Shaping an antibody against ribosomal protein uL23

The target is large ribosomal subunit protein uL23 from Vibrio vulnificus.

Target sequence (residues written without a prefix): MITQERLLKVLRAPHISEKATMAAEKANTIVFKVAKDATKKEIKAAVEQLFEVEVKSVNTLITKGKTKRQGLRQGRRSDVKKAYVTLKEGQDLDFVGGAE

Starting antibody Fv (heavy chain H: and light chain L:, each numbered sequentially): VH: QVQLVESGGGVVRPGRSLRLSCAASGFPSGMGAMNWVRQAPGKGLEWVAYITKGSGEIYYRDSVKGRFTISRDDSKNTLYLQMNSLRTEDTAVYYCARTNVVAIPDGGLTLAIVVWGLGTTVTVSS VL: DIVMTQSPLSLSVTPGEPASISCRSSQSLVNSDGNNRLDWYLQKPGHSPQLLIYLASNRFSGVPDRFSGSGSGTEYTLKISRVEAEDVGVYYCMQSLQYPRTFGQGTKLEIK

Here is the predicted structure of the unmutated complex.
């Protein structure tokens, strides 16, 4: 069983990009940043339980972090895992406090 | 229009039972995580109990554990509070309240109690 | 249980003047994600409570920008820059760090 605390850790901020905007418009698909260790099952459960919607599909990908220098030190930004979550037709996410 | 309406309040003697109901309407997908919060006459707010969708997590304040049972029927969009062994200190207006997902401006998500019912009055007196 | 202590418990303000309400917790409300798990509610006379501020400093949708929240750790403040008649009611802080959730005693705001 997945607790609400785990569900909140699975989902990060919605990802806004040109690709994410096109997916939302064409396929009722929302793009989330998600925990790297999150499974598709966990992501589906998190969206369905937190937002009270039905998820049709989840597709994930990982974007590798870029190297970055600050002075003489070299670091690397962490990899980002994204989830493309497609909702049942006619459904939408109920965000409050900063989203429409 | 999202709405929560409590019912089942009344006047009872100590030691008796009451069952509160909270009817949820206007929520496209369901009730979500739900709370009971009470307010004694002339006093402040007091959180009582919490239940998640599918009854996955349930929490109570210590003073009601073993006497009160929170439950839900998602097919009827109804939240319940079974109150047994009532005491005079349980006298209050009882609100049901829904926990929503709320977006943080800098990114991420949180939970907060957003939608409140109108309340139902429970009076326990001899 | 985390004890939440508000001050003042009652406050009388001339319209157009600022108001400030303090909330202190018996332990830190900082979560492992760095957020302060402190919310503010207003209960207008005869009404159910309504959310004003979440996670110490974020205004909820529809809340006028004269309301602001600040603080961290164990000390939090709600400020109203210019009090209006519609702001009358009882203000509550609530911690959302752990169960049971606990509220402050309330601060009654009145207009002089």
């Amino acid at each position: 069983m997945i607790t609400q605390e785990r569900l909140l850790k699975v989902l990060r901020a919605p990802h806004i990009s040109e690709k994410a905007t096109m997916a939302a418009e064409k396929a009722n698909t929302i793009v989330f940043k998600v925990a790297k260790d999150a499974t598709k099952k966990e992501i589906k459960a998190a969206v369905e339980q937190l937002f009270e919607v039905e998820v049709k599909s989840v597709n994930t990908l990982i974007t590798k972090g870029k190297t970055k220098r600050q002075g003489l030190r070299q670091g690397r930004r962490s990899d980002v895992k994204k989830a493309y979550v497609t909702l049942k037709e006619g459904q939408d996410l109920d965000f409050v406090g900063g989203a429409e | 229009q999202v709405q929560l309406v409590e019912s089942g309040g009344g006047v009872v003697r100590p030691g008796r039972s009451l069952r509160l109901s909270c009817a949820a309407s206007g929520f496209p997908s369901g009730m979500g995580a739900m709370n009971w919060v009470r307010q004694a006459p002339g006093k402040g707010l007091e959180w009582v109990a919490y239940i998640t969708k599918g009854s996955g997590e349930i929490y109570y304040r210590d003073s009601v554990k073993g006497r009160f049972t929170i439950s839900r029927d998602d097919s009827k969009n109804t939240l319940y509070l079974q109150m047994n062994s009532l005491r005079t200190e349980d006298t209050a207006v009882y609100y049901c309240a829904r926990t929503n997902v709320v977006a943080i401006p800098d990114g991420g998500l949180t939970l907060a109690i957003v939608v409140w019912g109108l309340g139902t009055t429970v009076t326990v007196s001899s | 249980d985390i004890v939440m202590t508000q001050s003042p418990l009652s406050l009388s303000v001339t319209p157009g003047e600022p108001a400030s309400i303090s909330c202190r917790s018996s332990q830190s409300l900082v979560n492992s994600d760095g957020n302060n798990r402190l919310d503010w509610y207003l209960q207008k006379p005869g009404h159910s409570p309504q959310l004003l501020i979440y996670l110490a400093s974020n205004r909820f949708s529809g809340v006028p920008d004269r309301f602001s929240g600040s603080g961290s750790g164990t000390e939090y403040t709600l400020k109203i820059s210019r009090v209006e008649a519609e702001d009358v009611g009882v203000y509550y802080c609530m911690q959302s760090l752990q169960y049971p959730r606990t509220f402050g005693q309330g601060t009654k705001l009145e207009i002089k």

Structures and outcomes alike are computed here, so each verdict comes from a prediction of the interface and not from an experiment.

What does H:P28T, in CDR-H1, do to the starting design?

Result: The swap is predicted to stabilize the complex, and this variant becomes the current lead. The starting antibody cannot be placed reliably on the target, whereas this one can. H:T28 only grazes target residues Q91 to D94, so its own contacts do not explain the gain.

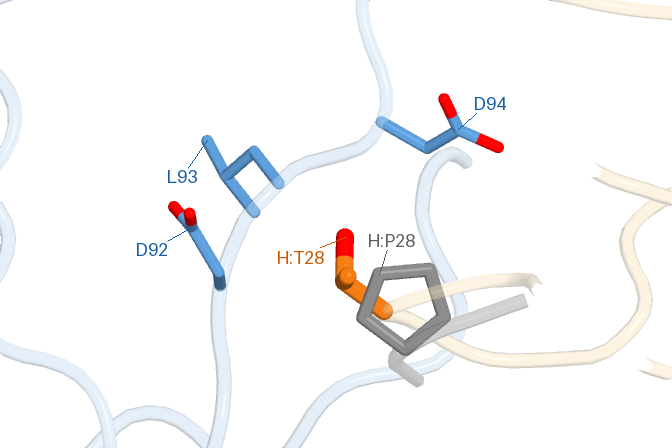
H:P28T near target D92, L93 and D94, with the old binder laid onto the new pose, the old side chain in gray, the new one in orange and target residues in blue. These views use one predicted model apiece and draw its polar contacts as dashes; the text counts only contacts that most of the models share.

What happens with H:G30S, further along the same loop?

Result: This variant is predicted to destabilize the complex. H:G30 makes backbone-to-backbone hydrogen bonds with target F51 and E52. Serine bonds to E52 and rests against it, but the link to F51 goes, as do bonds from H:S29, H:M31 and H:G32. Glycine probably lets the whole loop settle closer.

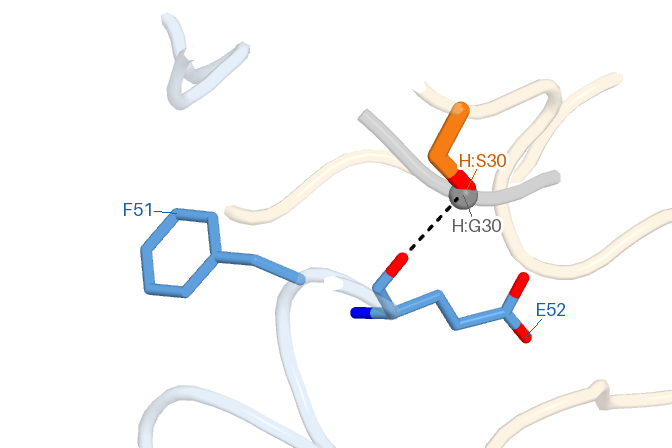
H:G30S beside target F51 and E52.

How does H:T52H + H:T110V, in CDR-H2 and CDR-H3, compare?

Result: Predicted stability is about the same, and the current lead stays. H:T52 rests against target Q4, while histidine instead bonds to the backbone of Q49. H:V110 gives up threonine's faint touch on target L8. Elsewhere, H:N100 gains a hydrogen bond and H:Y50 loses one, in what looks like an even trade overall.

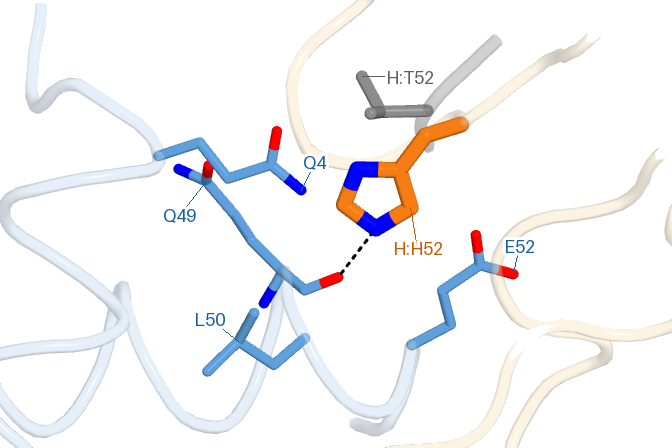
H:T52H with target Q4, Q49, L50 and E52.

What about two amide side chains, H:S29N + H:T52Q, in CDR-H1 and CDR-H2?

Result: The pair is predicted to leave stability essentially unchanged and is not kept. H:N29 exchanges serine's bond to the target F51 backbone for one to the D92 backbone and leans on V53. H:Q52 only brushes Q4 and Q49. Target E52 loses its salt bridge with H:R72 but finds another with H:K53.

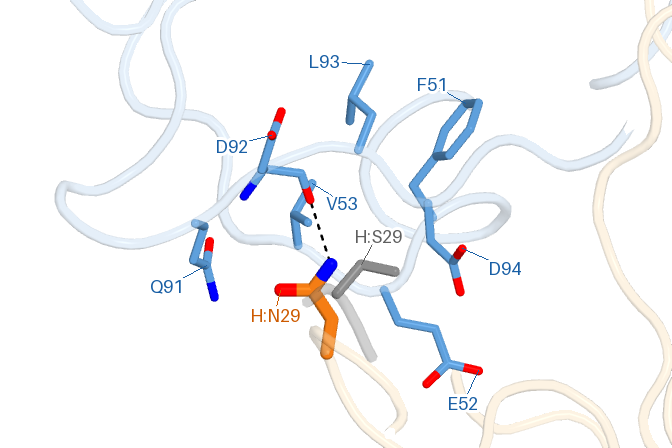
H:S29N among target F51, E52, V53 and D92.

What does one extra carbon in CDR-H3, H:V101I, do?

Result: It is predicted to destabilize the complex severely. H:V101 nestles against target L50 and F51, a hydrophobic patch well suited to valine. With isoleucine, no dependable binding arrangement emerges. The site may be sensitive to shape, though there are no new contacts to confirm that.

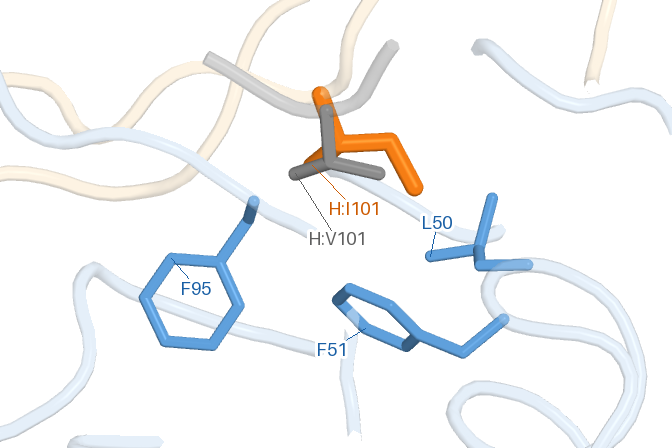
H:V101I with target L50, F51 and F95.

What if two glycines are replaced, as in H:G30F + H:G108E?

Result: The variant is predicted to destabilize the complex. In the current lead, H:G30 bonds to the target backbone at F51 and E52, and H:G108 in CDR-H3 skims R12 and A13. After the swaps the antibody's placement is uncertain, and neither can be blamed alone.

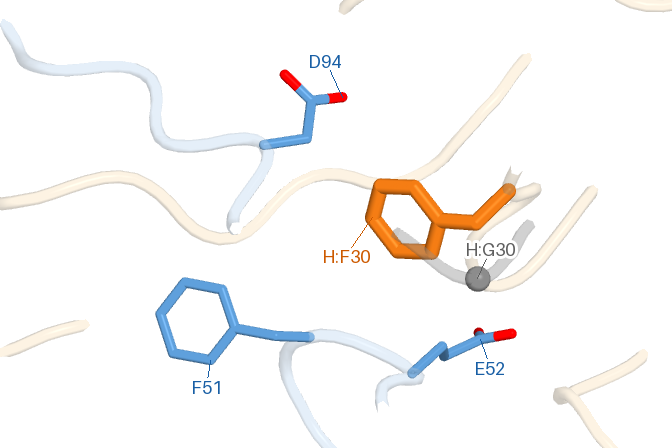
H:G30F near target F51, E52 and D94.

How does CDR-H3 respond to H:V101W + H:L109V?

Result: A large destabilization is predicted. The swaps put a bulky ring where valine meets target L50 and F51, and shorten the leucine that lies across L11, R12 and A13. No reliable pose remains. Either change could spoil a close fit, even though both side chains stay hydrophobic.

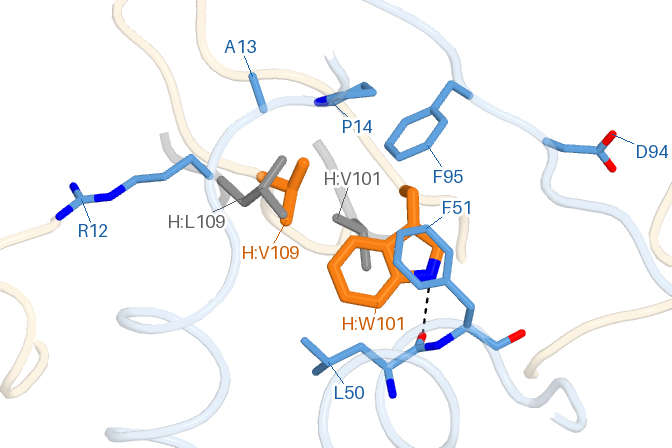
H:V101W + H:L109V with target R12, A13, L50, F51 and F95.

What comes of H:T52Y + H:G108R?

Result: Together they are predicted to stabilize the complex, and both enter the current lead. Where threonine touched target Q4, H:Y52 lies against Q49 and bonds to its backbone. Tyrosine offers both a broad ring and a far-reaching hydroxyl, which may suit this helix. H:R108 only grazes target R12, much as glycine did, and L:S32 gains a bond to E5. The contacts point toward tyrosine, but neither swap is tested alone.

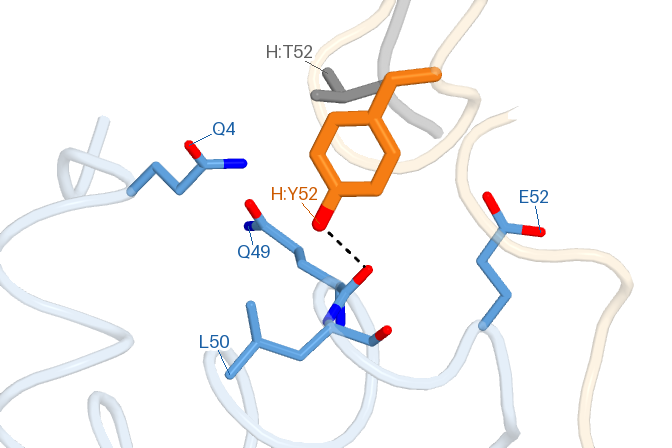
H:T52Y with target Q4, Q49, L50 and E52.

Where does H:G30R + H:Y52F take the design?

Result: Predicted stability hardly moves, so the current lead stands. The pose shifts, however. H:R30 replaces glycine's backbone pairing with bonds to the backbone of target F51, E52 and D92, plus a salt bridge to D92. H:F52, lacking the hydroxyl, loses the bond to Q49 but contacts Q4, L7, Q49 and L50. Contacts lost by H:T28, H:S29 and H:N100 may cancel the gains.

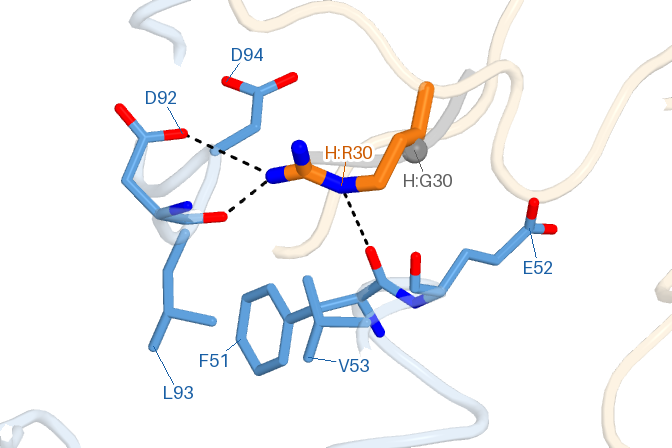
H:G30R among target F51, E52, V53 and D92.

And H:G30R on its own?

Result: Alone, it is predicted to destabilize the complex. Arginine now engages only target E52, with no salt bridge to D92, and glycine's bond to F51 is gone. H:T28 also loses its backbone pairing with D92. This suggests that H:F52 offsets the cost of arginine in the previous variant, perhaps through the shifted pose.

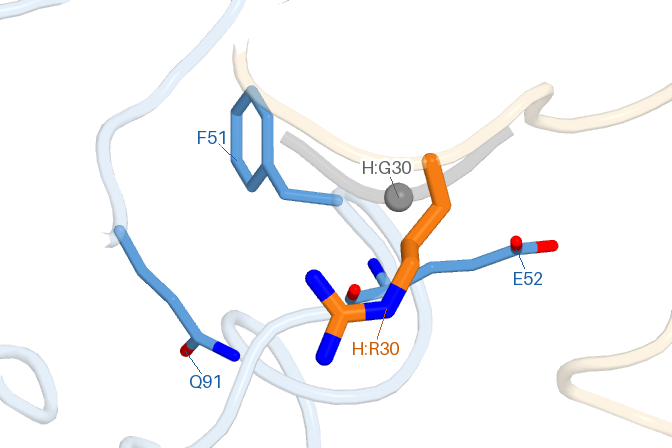
H:G30R beside target F51, E52 and Q91.

What is the effect of H:S55L + L:R37Y, in CDR-H2 and CDR-L1?

Result: This pair is predicted to stabilize the complex and is carried into the current lead. H:S55 has no lasting contact, but the longer leucine reaches target Q4. Nearby, H:Y52 moves from Q49 onto L50 and E52, and the H:G54 backbone gains a bond to E52. Neither L:R37 nor L:Y37 steadily touches the target, although an indirect contribution cannot be excluded.

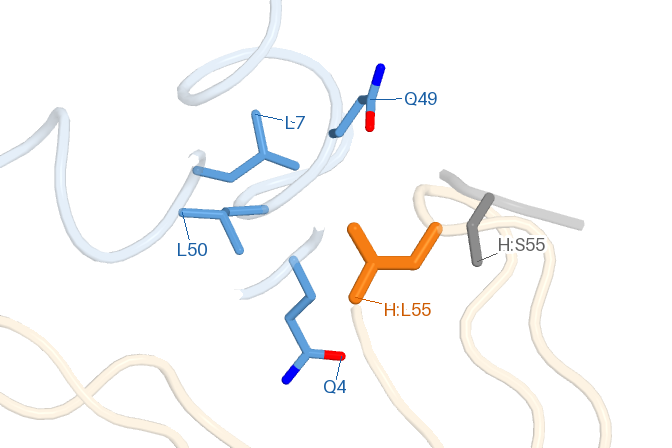
H:S55L with target Q4, L7, Q49 and L50.

How does H:G30K + H:V101P fare?

Result: It is predicted to destabilize the complex strongly. H:K30 merely lies against target E52, without glycine's backbone bonds. In the current lead, H:V101 touches F51 and F95 and pairs with the backbone of V96. Proline contacts L50 and F51 but loses F95 and that pairing, plausibly because it has no backbone NH to donate.

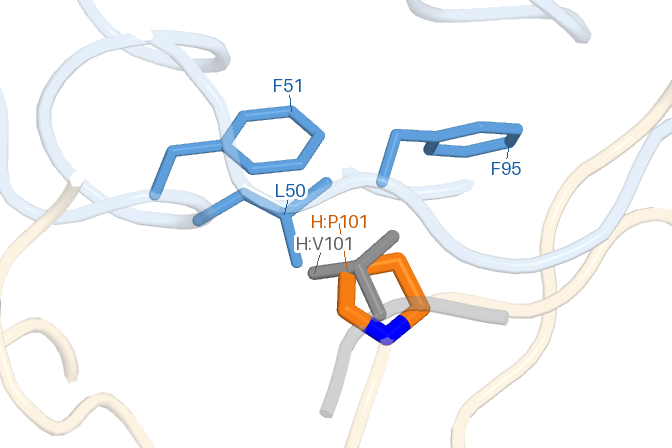
H:V101P with target L50, F51 and F95.

What does H:G32L + H:K53E, in CDR-H1 and CDR-H2, change?

Result: The swaps are predicted to destabilize the complex. Both positions keep their backbone bonds to target E52, and leucine adds contact with F51 and E52, so the contacts do not account for the loss. One possibility is charge, since a negative glutamate replaces a positive lysine beside the acidic E52.

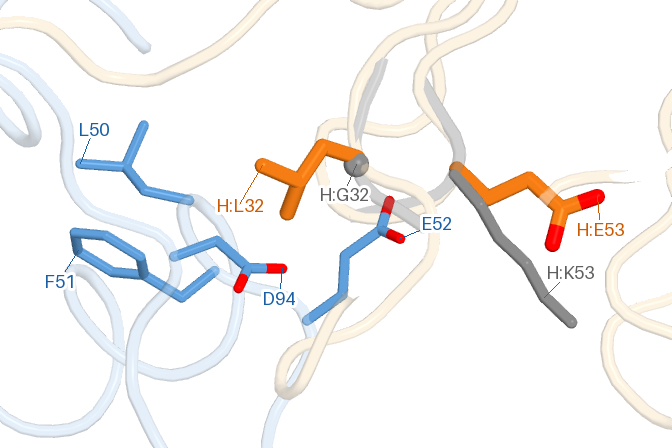
H:G32L + H:K53E near target L50, F51, E52 and D94.

What follows from H:S29F + H:Y52Q?

Result: The prediction is a destabilized complex. H:S29 sits against target F51, whereas phenylalanine lies on E52, V53 and Q91, and neighbouring H:G30 loses its backbone bonds. H:Q52 bonds to the Q49 backbone but gives up tyrosine's hold on L50 and E52. A displaced CDR-H1 and the missing tyrosine ring could both contribute.

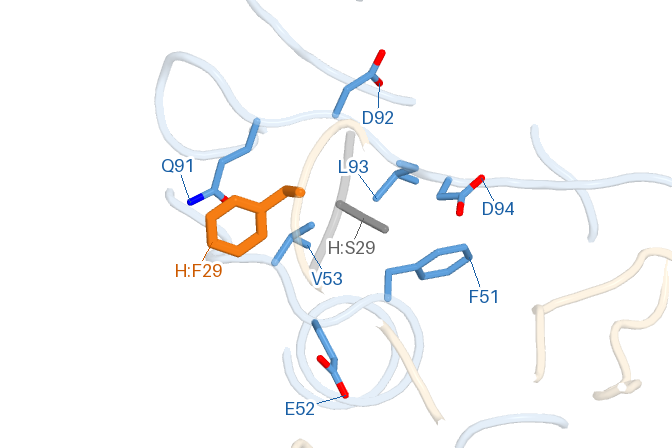
H:S29F among target F51, E52, V53 and Q91.

What if the original proline returns alongside a CDR-H3 swap, in H:T28P + H:N100T?

Result: No real change in stability is predicted, and the current lead is retained. H:P28 keeps the backbone bond and contact with target D92 and also touches D94. H:T100 rests on V96 as asparagine did. Threonine at H:28 therefore seems dispensable in this setting, despite its earlier benefit.

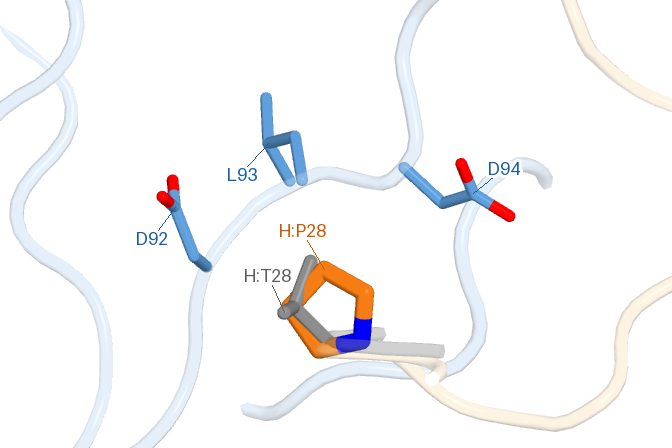
H:T28P beside target D92, L93 and D94.

How does the complex respond to H:K53N + H:V101W?

Result: This variant is predicted to destabilize it sharply. H:N53 loses the backbone bond to target E52. H:W101 keeps the V96 pairing and touches L8, L50 and F51, but leaves F95, while H:S29, H:Y52 and H:N100 each lose contact with a partner. The large ring may win its own contacts at the expense of the surrounding fit.

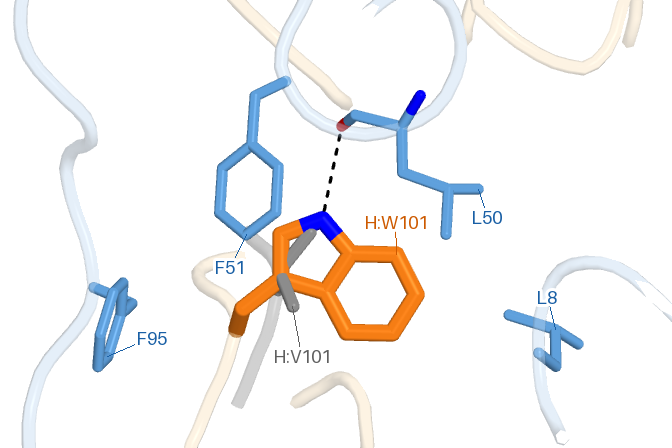
H:V101W with target L8, L50, F51 and F95.

What about H:Y52D + H:V101I?

Result: The pair is predicted to destabilize the complex greatly, and the antibody no longer has a trustworthy placement. Aspartate removes the ring that covers target L50 and E52 and would bring a negative charge near E52. Isoleucine, replacing the valine against F51 and F95, was already costly alone in an earlier lead.

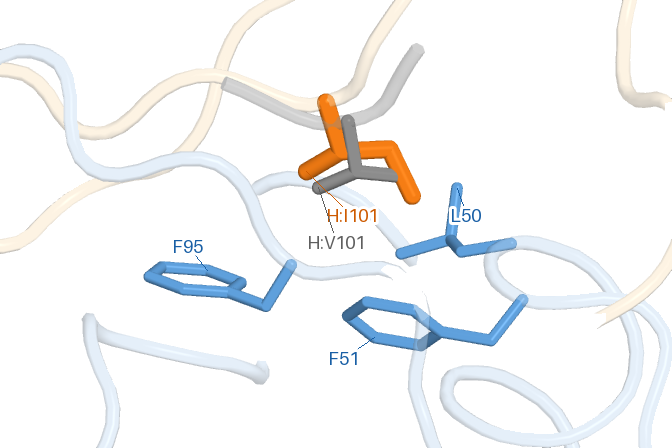
H:V101I near target L50, F51 and F95.

What happens when H:G32L + H:V101I are combined?

Result: They are predicted to destabilize the complex, though a pose survives. H:L32 keeps glycine's bond to target E52 and adds contact with F51 and E52. H:I101 retains F51 and the V96 pairing but trades F95 for L50. H:T28 lets go of D92 and H:S29 of F51, suggesting that the added bulk nudges CDR-H1 out of place.

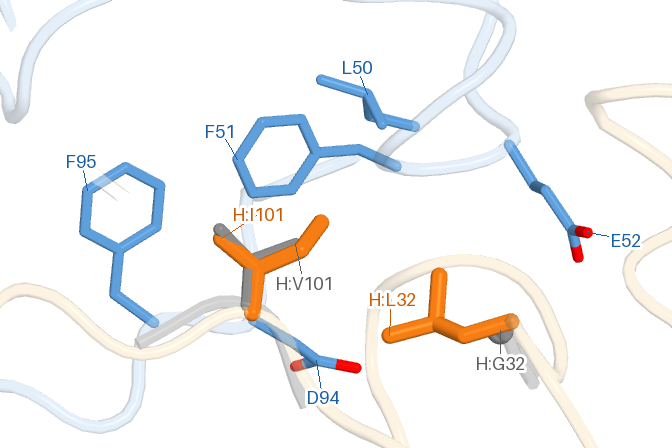
H:G32L + H:V101I with target L50, F51, E52, D94 and F95.

The best design overall carries H:P28T + H:T52Y + H:S55L + H:G108R + L:R37Y. It is predicted to form a far more stable complex than the starting antibody, with moderate confidence in the modelled interface.

Final sequence: VH: QVQLVESGGGVVRPGRSLRLSCAASGFTSGMGAMNWVRQAPGKGLEWVAYIYKGLGEIYYRDSVKGRFTISRDDSKNTLYLQMNSLRTEDTAVYYCARTNVVAIPDGRLTLAIVVWGLGTTVTVSS VL: DIVMTQSPLSLSVTPGEPASISCRSSQSLVNSDGNNYLDWYLQKPGHSPQLLIYLASNRFSGVPDRFSGSGSGTEYTLKISRVEAEDVGVYYCMQSLQYPRTFGQGTKLEIK

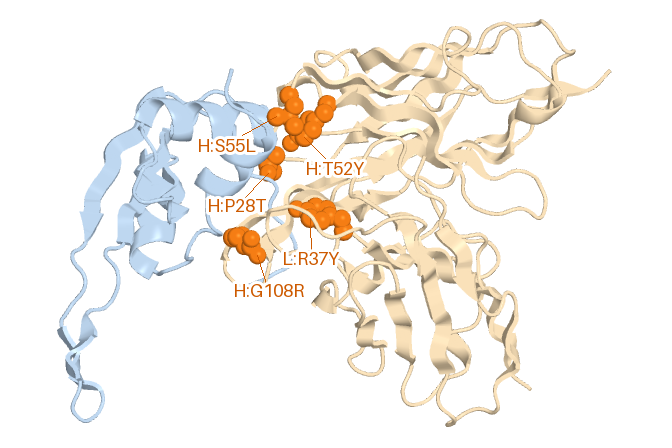
The whole final complex, with the target in pale blue, the binder in pale orange and the side chains that differ from the start as orange spheres.

So what does uL23 want from a binder? The predictions favor heavy-chain loops that bring their backbone close to the target. Target E52 is a hub, bonded by the backbones of H:G30, H:G32, H:K53 and H:G54 and salt-bridged to framework residue H:R72. Along the target's tail, H:T28 pairs with D92, H:R98 forms a salt bridge with D94, and H:V101 and H:A103 pair with the V96 backbone.

Among side chains, they favor compact valine at H:101, against target F51 and F95, and glycine at H:30. They also favor an aromatic ring at H:52 beside L50 and leucine at H:55 reaching Q4, although both arrived with partner swaps. H:L109 supplies hydrophobic contact with L11, R12 and F95, while H:28 and H:100 appear more forgiving.

The predictions argue most consistently against replacing H:V101, since every variant with isoleucine, proline or tryptophan there loses ground. A side chain at H:30 at best breaks even. On the weaker evidence of paired swaps, bulk at H:32 and acidic residues near target E52 are also best avoided. Extra contacts at one position seem to count for little when they disturb the close fit around it.